This exercise concerns a computational design problem: a 72-residue minibinder against plastocyanin from Sulfitobacter. Plastocyanins are small copper proteins that carry electrons. The sequence used may be one domain of the full protein.

Target sequence: MLSKFFLRAATTAAALTCIAGSASAETYRIIMLDYTFFPEISFVQPGDVVIFDNASGQSRDIKADDESWEVRDIGAGTEKSLTIVEGMPNKFISVVPSAGDPAADENGNIQVVGTLNFSVQN

Starting binder sequence: SLSAEERERAEREFRELRAQALRALLRLKARGSSREKLRRYVEFVERYFEEQFGGRVDLSALRIIREAVLGN

Co-folded model of the target and the binder:
């Protein structure tokens, strides 16, 4: 009963060109400070590029809260970029070794959180 | 050239982000960051505003951050 239609649908697609819209990507910077991102909230759309600018004194990694993406090995004083795509989660984190800091967890780390906001700006 | 509405939006964004940057840097100062580290961070923040808002808003108010964080 269920199987009769899906085989036919797969074979009828016209192999014509997909026209990808060419939109100007916006570029946004996020500064990585020791214990915060600046801005803390970035308003972005799919196709935008985010540049993570590591102002801290140590190499940093960034990952999505759900681990669906990461940007690794952002050296001190360097930058790396991330292309924004549909379906990315709202939160990303960087785990910062901060042994001896009262805010550090039991492993000596501080989690620094930033936000991608996909809402339309006014 | 920017419309009046676009300029007003840019000015609002500038004020909001300037306040956020000031809070972030004062928090780092309160945690005992050295003056040299704080100066570097102020420079990164000033460059951010120059790149993101240069030509759209008057950036002279950025001195509020430098004066509060570095004492100048």
């Amino acid at each position: 009963m269920l199987s009769k239609f899906f085989l036919r649908a797969a074979t009828t697609a016209a192999a014509l060109t997909c026209i990808a819209g060419s939109a100007s990507a916006e570029t946004y910077r996020i500064i990585m400070l020791d214990y915060t991102f600046f801005p803390e909230i970035s308003f972005v759309q799919p196709g935008d590029v985010v540049i993570f600018d590591n102002a801290s004194g140590q190499s940093r990694d960034i990952k999505a809260d759900d681990e669906s993406w990461e940007v690794r090995d952002i050296g001190a004083g360097t930058e790396k970029s991330l292309t924004i795509v549909e379906g990315m989660p709202n939160k990303f984190i960087s785990v910062v070794p901060s042994a001896g800091d009262p805010a550090a967890d039991e492993n000596g780390n501080i989690q620094v959180v930033g936000t991608l906001n996909f809402s339309v700006q006014n | 050239s920017l419309s009046a509405e676009e300029r007003e939006r840019a000015e609002r964004e500038f004020r909001e982000l300037r306040a956020q940057a000031l809070r972030a840097l004062l928090r780092l100062k309160a945690r005992g960051s050295s003056r040299e580290k704080l100066r570097r961070y102020v420079e990164f923040v000033e460059r951010y505003f120059e790149e993101q808002f240069g030509g759209r808003v008057d950036l002279s108010a950025l001195r509020i951050i430098r004066e509060a964080v570095l004492g100048n």

The site on the target combines a greasy patch, including Ile31, Leu33, Phe38 and Pro39, with charged residues such as Arg29, Asp34, Glu40, Asp53 and Asp101. Two binder helices cover it. In the starting design, binder Leu17, Gln20 and Ala21 on helix 1 meet target Phe38, while binder Tyr41, Phe44 and Tyr48 on helix 2 cover the strands. Binder Arg31, Lys37 and Glu51 form salt bridges with target Asp101, Asp34 and Arg29.

Both the complexes and the verdicts on binding below are computed from models; none is a measurement. Each mutant is compared with the working design, the best one so far.

### Mutant 1: Ala21→Ser

What happens when Ala21, on binder helix 1, gains a hydroxyl group?

Prediction: the change is very harmful, and the working design stays as it is. Ala21 rests against target Phe38. With Ser21 the model finds no reliable placement for the binder. A likely reason is that a polar group suits this aromatic surface less well than a plain methyl.

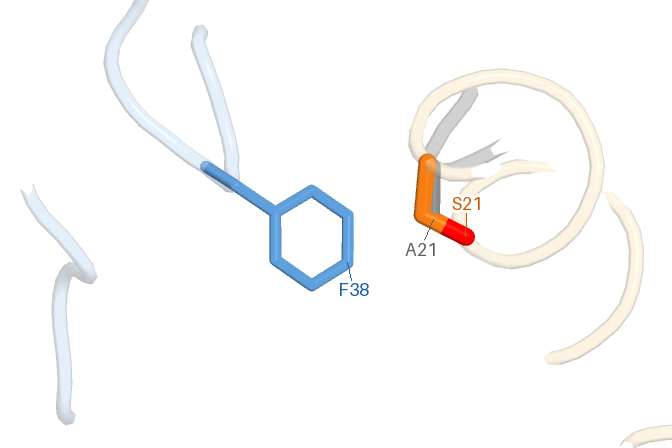
Ala21→Ser in the binder, old side chain gray and new one orange, with target Phe38 in blue. These views use one predicted model apiece and draw its polar contacts as dashes; some don't hold up in repeat predictions, and the text doesn't count them.

### Mutant 2: Gln52→Asn

Gln52 lies near the end of helix 2. Does shortening it, while keeping its amide, matter?

Prediction: binding is much weaker, so the change is not kept. Gln52 only grazes target Thr27, Tyr28 and Arg29, and the Asn52 version has no dependable modelled pose. Such slight contacts do not explain so large a loss.

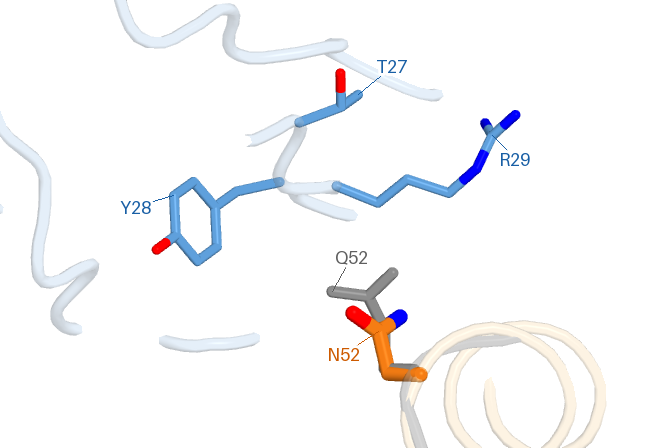
Gln52→Asn, laid onto the earlier design's pose, with target Thr27, Tyr28 and Arg29.

### Mutant 3: Leu17→Arg + Phe49→Leu + Glu51→Arg

How does the binder fare with one change on helix 1 and two on helix 2?

Prediction: together the changes are very harmful, and the working design is unchanged. Leu17 covers target Phe38 and Pro39, Phe49 also touches Phe38, and Glu51 pairs with target Arg29. The mutant has no trustworthy pose. Arg51 would set like charges against each other at Arg29, a plausible part of the problem, but the three effects cannot be separated.

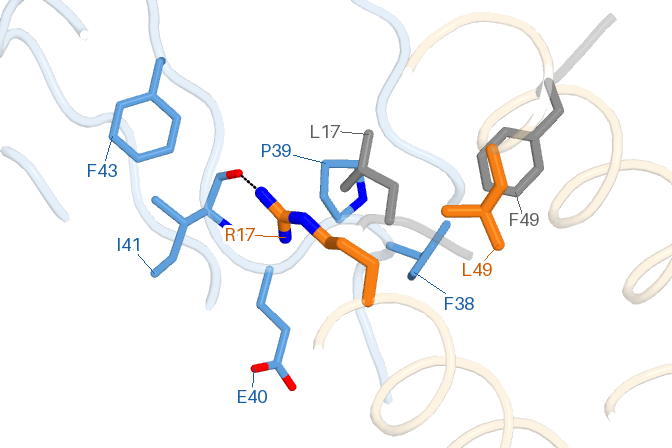
Leu17→Arg and Phe49→Leu, with target Phe38, Pro39, Glu40, Ile41 and Phe43.

### Mutant 4: Glu13→Met

Glu13 is on helix 1. What follows from swapping its charge for a flexible, greasy chain?

Prediction: the change is helpful, and this mutant becomes the working design. Glu13 has no lasting contact with the target, and Met13 makes only a light one with target Gln121. Elsewhere, binder Leu25 now packs against target Leu33, and Glu51 lies closer along Arg29. Why a change at position 13 should bring these gains is not clear from the contacts.

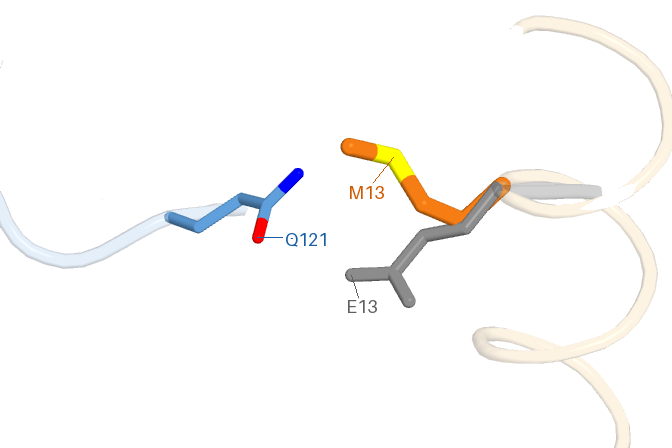
Glu13→Met in the binder, with target Gln121.

### Mutant 5: Gln20→Glu

What does a negative charge do at position 20, in the middle of helix 1?

Prediction: binding is stronger, and the change is carried forward. Gln20 touches target Phe38 and Glu40 and hydrogen-bonds to the backbone of Glu40. Glu20 keeps that hydrogen bond and the Phe38 contact, but sits near the like charge of Glu40. That proximity should count against it, so the contacts leave the gain unexplained.

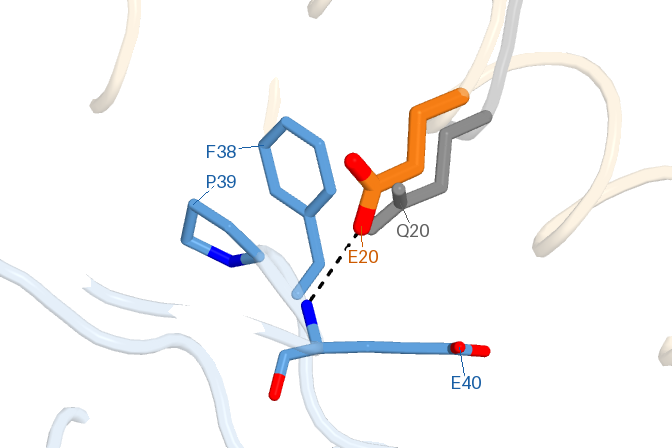
Gln20→Glu in the binder, with target Phe38, Pro39 and Glu40.

### Mutant 6: Tyr41→Met

Can a flexible thioether chain replace the aromatic ring and hydroxyl of Tyr41 on helix 2?

Prediction: the change is very harmful here, and the working design keeps Tyr41. Tyr41 packs against target Leu33 and Ala55 and hydrogen-bonds to Asp34. Met41 still reaches Leu33 and Asp34, but loses Ala55 and the hydrogen bond. The salt bridge between binder Arg27 and target Glu40 also disappears. Losing polar contacts probably contributes.

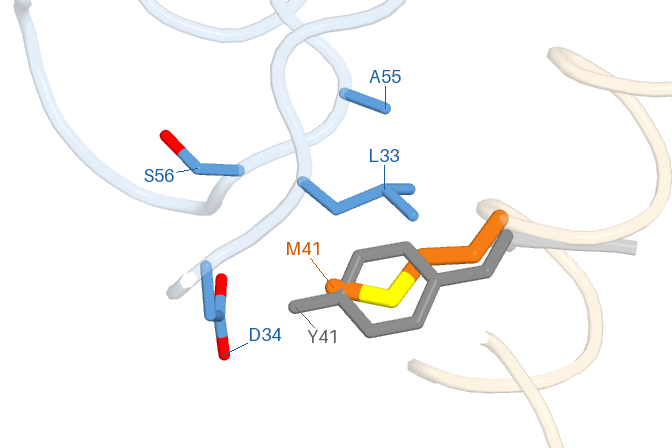
Tyr41→Met in the binder, with target Leu33, Asp34, Ala55 and Ser56.

### Mutant 7: Leu17→Met + Leu28→Lys + Glu51→Gln

Two greasy positions on helix 1 and one acidic position on helix 2 change at once. What is the result?

Prediction: binding is much weaker, and none of the three is kept. Leu17 covers target Phe38 and Pro39, Leu28 packs against Leu33 and Tyr35, and Glu51 pairs with Arg29. No convincing pose emerges for the mutant. Gln51 has no charge to offer Arg29, which may hurt, but the blame cannot be divided among the changes.

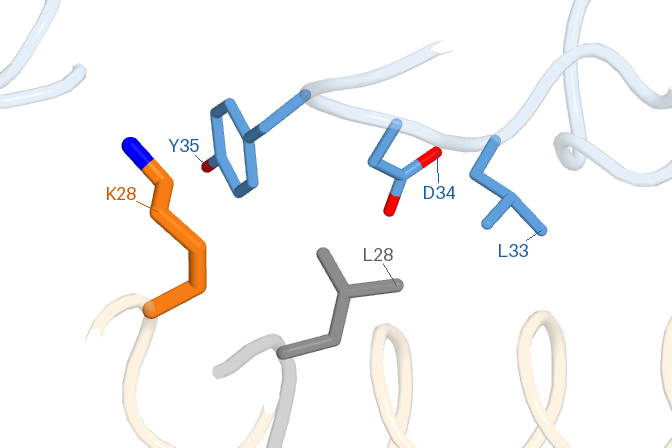
Leu28→Lys, laid onto the earlier design's pose, with target Leu33, Asp34 and Tyr35.

### Mutant 8: Arg12→Tyr + Glu20→Gln + Phe44→Leu

Here position 20 returns to its original Gln, alongside a change at each of positions 12 and 44. Is the combination tolerated?

Prediction: it is very harmful, and the working design stands. Arg12's faint contact with target Asn122 vanishes. Gln20 regains its packing on Glu40. Leu44 only skims Ile31, Asp53 and Ala55, where Phe44 packed firmly and also reached Asn54. The binder shifts, losing the Glu51 salt bridge with Arg29 and gaining a few contacts elsewhere. The smaller side chain at 44 may fill the site less well, though it is not tested alone.

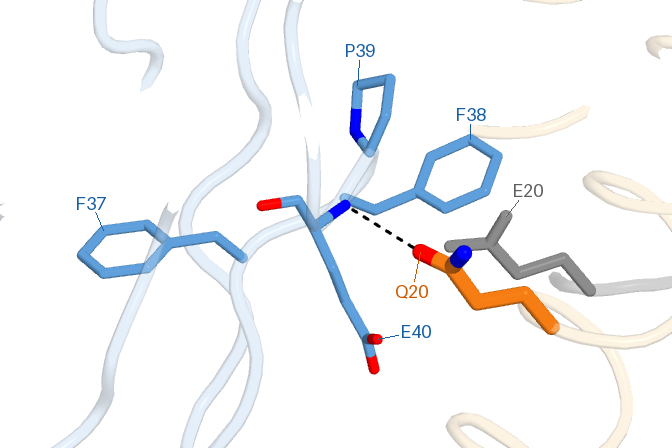
Glu20→Gln in the binder, with target Phe37, Phe38, Pro39 and Glu40.

### Mutant 9: Lys37→Val

Lys37 is on helix 2. What if its positive charge gives way to a compact, greasy side chain?

Prediction: binding is much weaker, and Lys37 stays. Lys37 forms a salt bridge with target Asp34, which Val37 cannot do. The model no longer places the binder with any confidence. Loss of that charge pairing is a reasonable explanation in this setting.

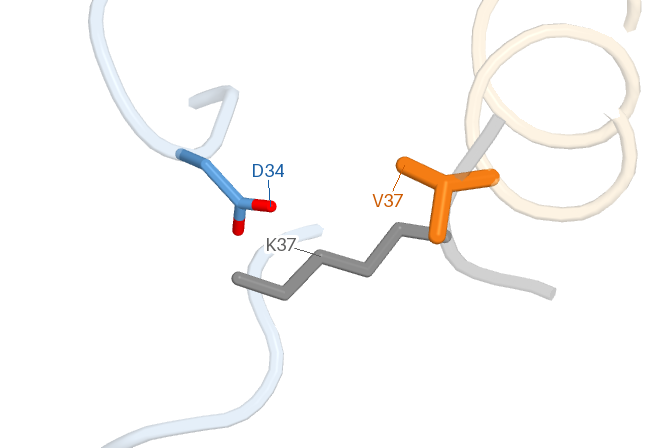
Lys37→Val in the binder, with target Asp34.

### Mutant 10: Phe44→Arg

How does a long, positive side chain perform in place of Phe44 on helix 2?

Prediction: the change is harmless, leaving binding about the same, and it is not adopted. Phe44 packs on target Ile31, Asp53, Asn54 and Ala55. Arg44 keeps Asp53 and Ala55 and adds a salt bridge with Asp53. Meanwhile, binder Tyr41 gains contact with Ser56, and binder Arg27 loses its salt bridge with Glu40. The new charge pairing perhaps offsets the lost packing.

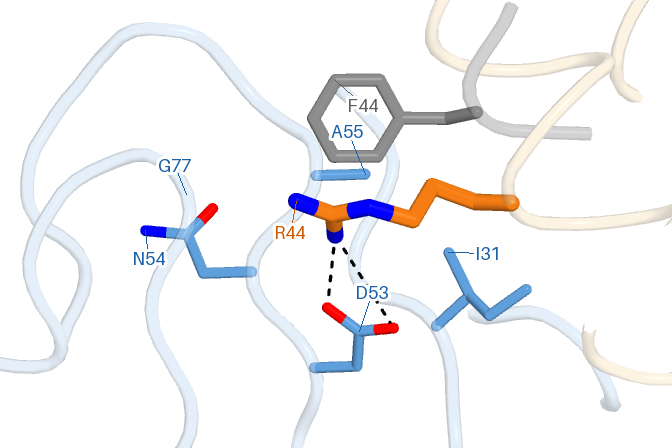
Phe44→Arg in the binder, with target Ile31, Asp53, Asn54, Ala55 and Gly77.

### Mutant 11: Leu17→Phe

Would an aromatic ring serve better than Leu17 on helix 1?

Prediction: the change is harmful, with weaker binding, so Leu17 remains. Both side chains pack on target Phe38 and Pro39, so the listed contacts do not account for the loss. The larger ring may simply fit less comfortably.

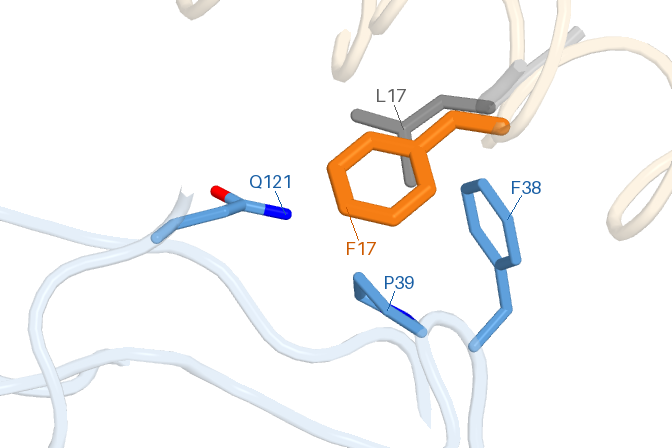
Leu17→Phe in the binder, with target Phe38, Pro39 and Gln121.

### Mutant 12: Tyr48→Met

Tyr48 sits on helix 2. Can a narrower, non-aromatic chain do its work?

Prediction: binding is much weaker, and the working design is retained. Tyr48 spans target Arg29, Ile31, Phe38 and Pro39, whereas Met48 holds only Ile31 and Phe38. Binder Val45 gains contact with Phe38, but Phe44 loses Asn54. Met's lack of an aromatic ring probably leaves this surface less well covered.

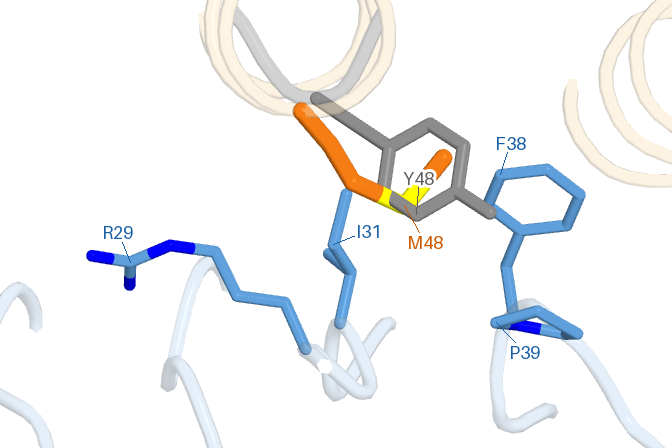
Tyr48→Met in the binder, with target Arg29, Ile31, Phe38 and Pro39.

### Mutant 13: Arg40→Lys + Tyr48→Asn + Gln52→Trp

What do these three changes along helix 2 do together?

Prediction: they are very harmful, and none is carried forward. Arg40 hydrogen-bonds to the backbone of target Ala55, Tyr48 covers the greasy patch, and Gln52 makes only glancing contacts. The mutant yields no believable pose. Small, polar Asn48 is a poor match for greasy neighbors, but its share of the loss is unknown.

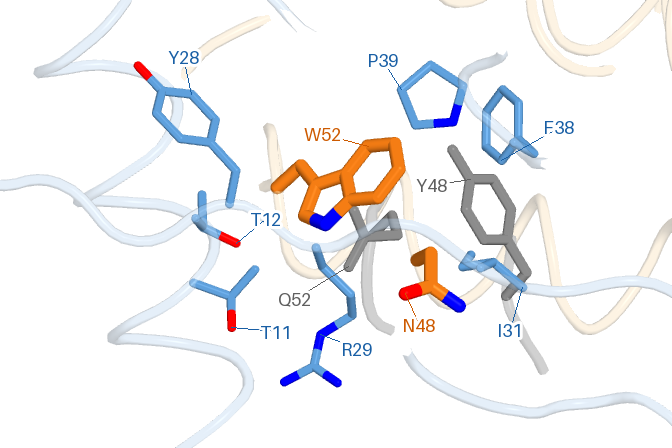
Tyr48→Asn and Gln52→Trp, with target Thr11, Thr12, Tyr28, Arg29, Ile31, Phe38 and Pro39.

### Mutant 14: Leu28→Ala

What if Leu28, on helix 1, is cut back to a methyl group?

Prediction: the change is helpful, and this mutant becomes the working design. Leu28 packs on target Leu33 and Tyr35; Ala28 has no lasting contact. In exchange, binder Lys37 packs on Asp34, and Tyr41 adds a hydrogen bond to the Asp34 backbone. The smaller side chain may leave room for these, though that is an inference.

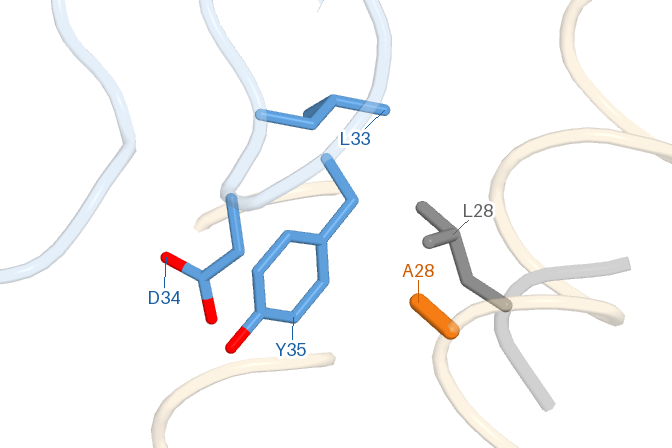
Leu28→Ala in the binder, with target Leu33, Asp34 and Tyr35.

### Mutant 15: Tyr48→Trp

Tyr48 is tested again, now with a larger aromatic. Is bigger better?

Prediction: the change is harmful, and Tyr48 stays. Trp48 keeps contact with target Arg29, Ile31, Phe38 and Pro39, and even adds a hydrogen bond to the Arg29 backbone. Yet the binder shifts and predicted binding is weaker. The extra bulk may be what this spot resists.

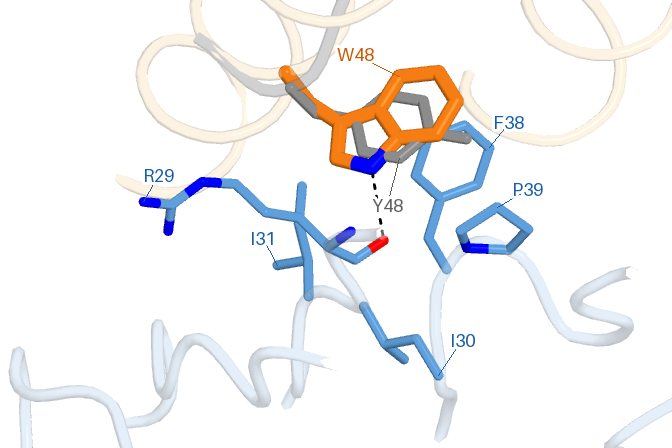
Tyr48→Trp in the binder, with target Arg29, Ile30, Ile31, Phe38 and Pro39.

### Mutant 16: Lys37→Val + Tyr41→Met + Phe44→Arg

Three changes already seen singly on helix 2 now come together, with Ala28 in place. Do they behave as they did alone?

Prediction: they do not; the combination is helpful and becomes the working design. The binder shifts. Val37 gives up Asp34 for target Ser56 and Gly57, and Met41 packs on Leu33, Asp34 and Ala55 without Tyr41's hydrogen bonds. Arg44 packs on Ile31, Asp53 and Ala55, pairs with Asp53 and hydrogen-bonds to the Gly77 backbone. Binder Glu20, Ala24 and Arg27 gain contacts with Glu40, Thr36 and Tyr35, while Tyr48 loses Arg29. Arg44's charge suits Asp53, but the gain belongs to the set.

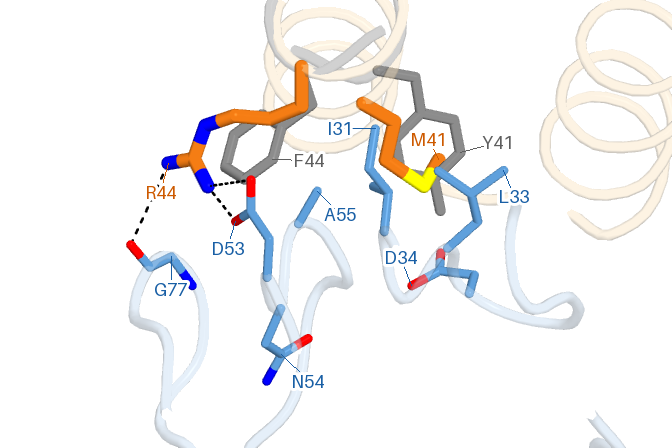
Phe44→Arg and Tyr41→Met, with target Ile31, Leu33, Asp34, Asp53, Asn54, Ala55 and Gly77.

### The final design

This last mutant is the best design overall, with predicted binding far stronger than the start. It carries Met13, Glu20, Ala28, Val37, Met41 and Arg44.

Final binder sequence: SLSAEERERAERMFRELRAEALRALLRAKARGSSREVLRRMVERVERYFEEQFGGRVDLSALRIIREAVLGN

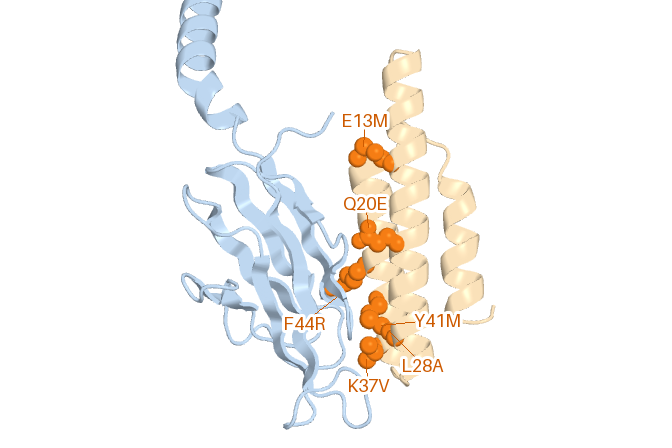
The whole final complex, target pale blue and binder pale orange, with side chains that differ from the start as orange spheres.

### What this target wants from a binder

The predictions favor a snug greasy core over target Phe38 and Pro39. Leu17 and Tyr48 carry much of it: Phe at 17, and Met or Trp at 48, each do worse alone. Ala21 should stay small and nonpolar, since even Ser is predicted to be costly. Position 28 favors Ala over Leu.

Around this core, charge and polarity matter. Binder Arg31 pairs with target Asp101, and Arg40 hydrogen-bonds to the backbone of Ala55 and Ser56. Arg44 answers Asp53, though alone it is only neutral. Glu20 is favored over Gln despite nearby Glu40, for reasons the contacts do not show.

Positions 37 and 41 depend on their surroundings. Val37 and Met41 are each very harmful alone in an earlier working design, yet acceptable together with Arg44 once Ala28 is present. They are best treated as a set. It is also wise to leave Gln52 alone, since shortening it is predicted to be costly, and to be wary of changing Glu51, although it was altered only in groups and its salt bridge is absent from the final interface.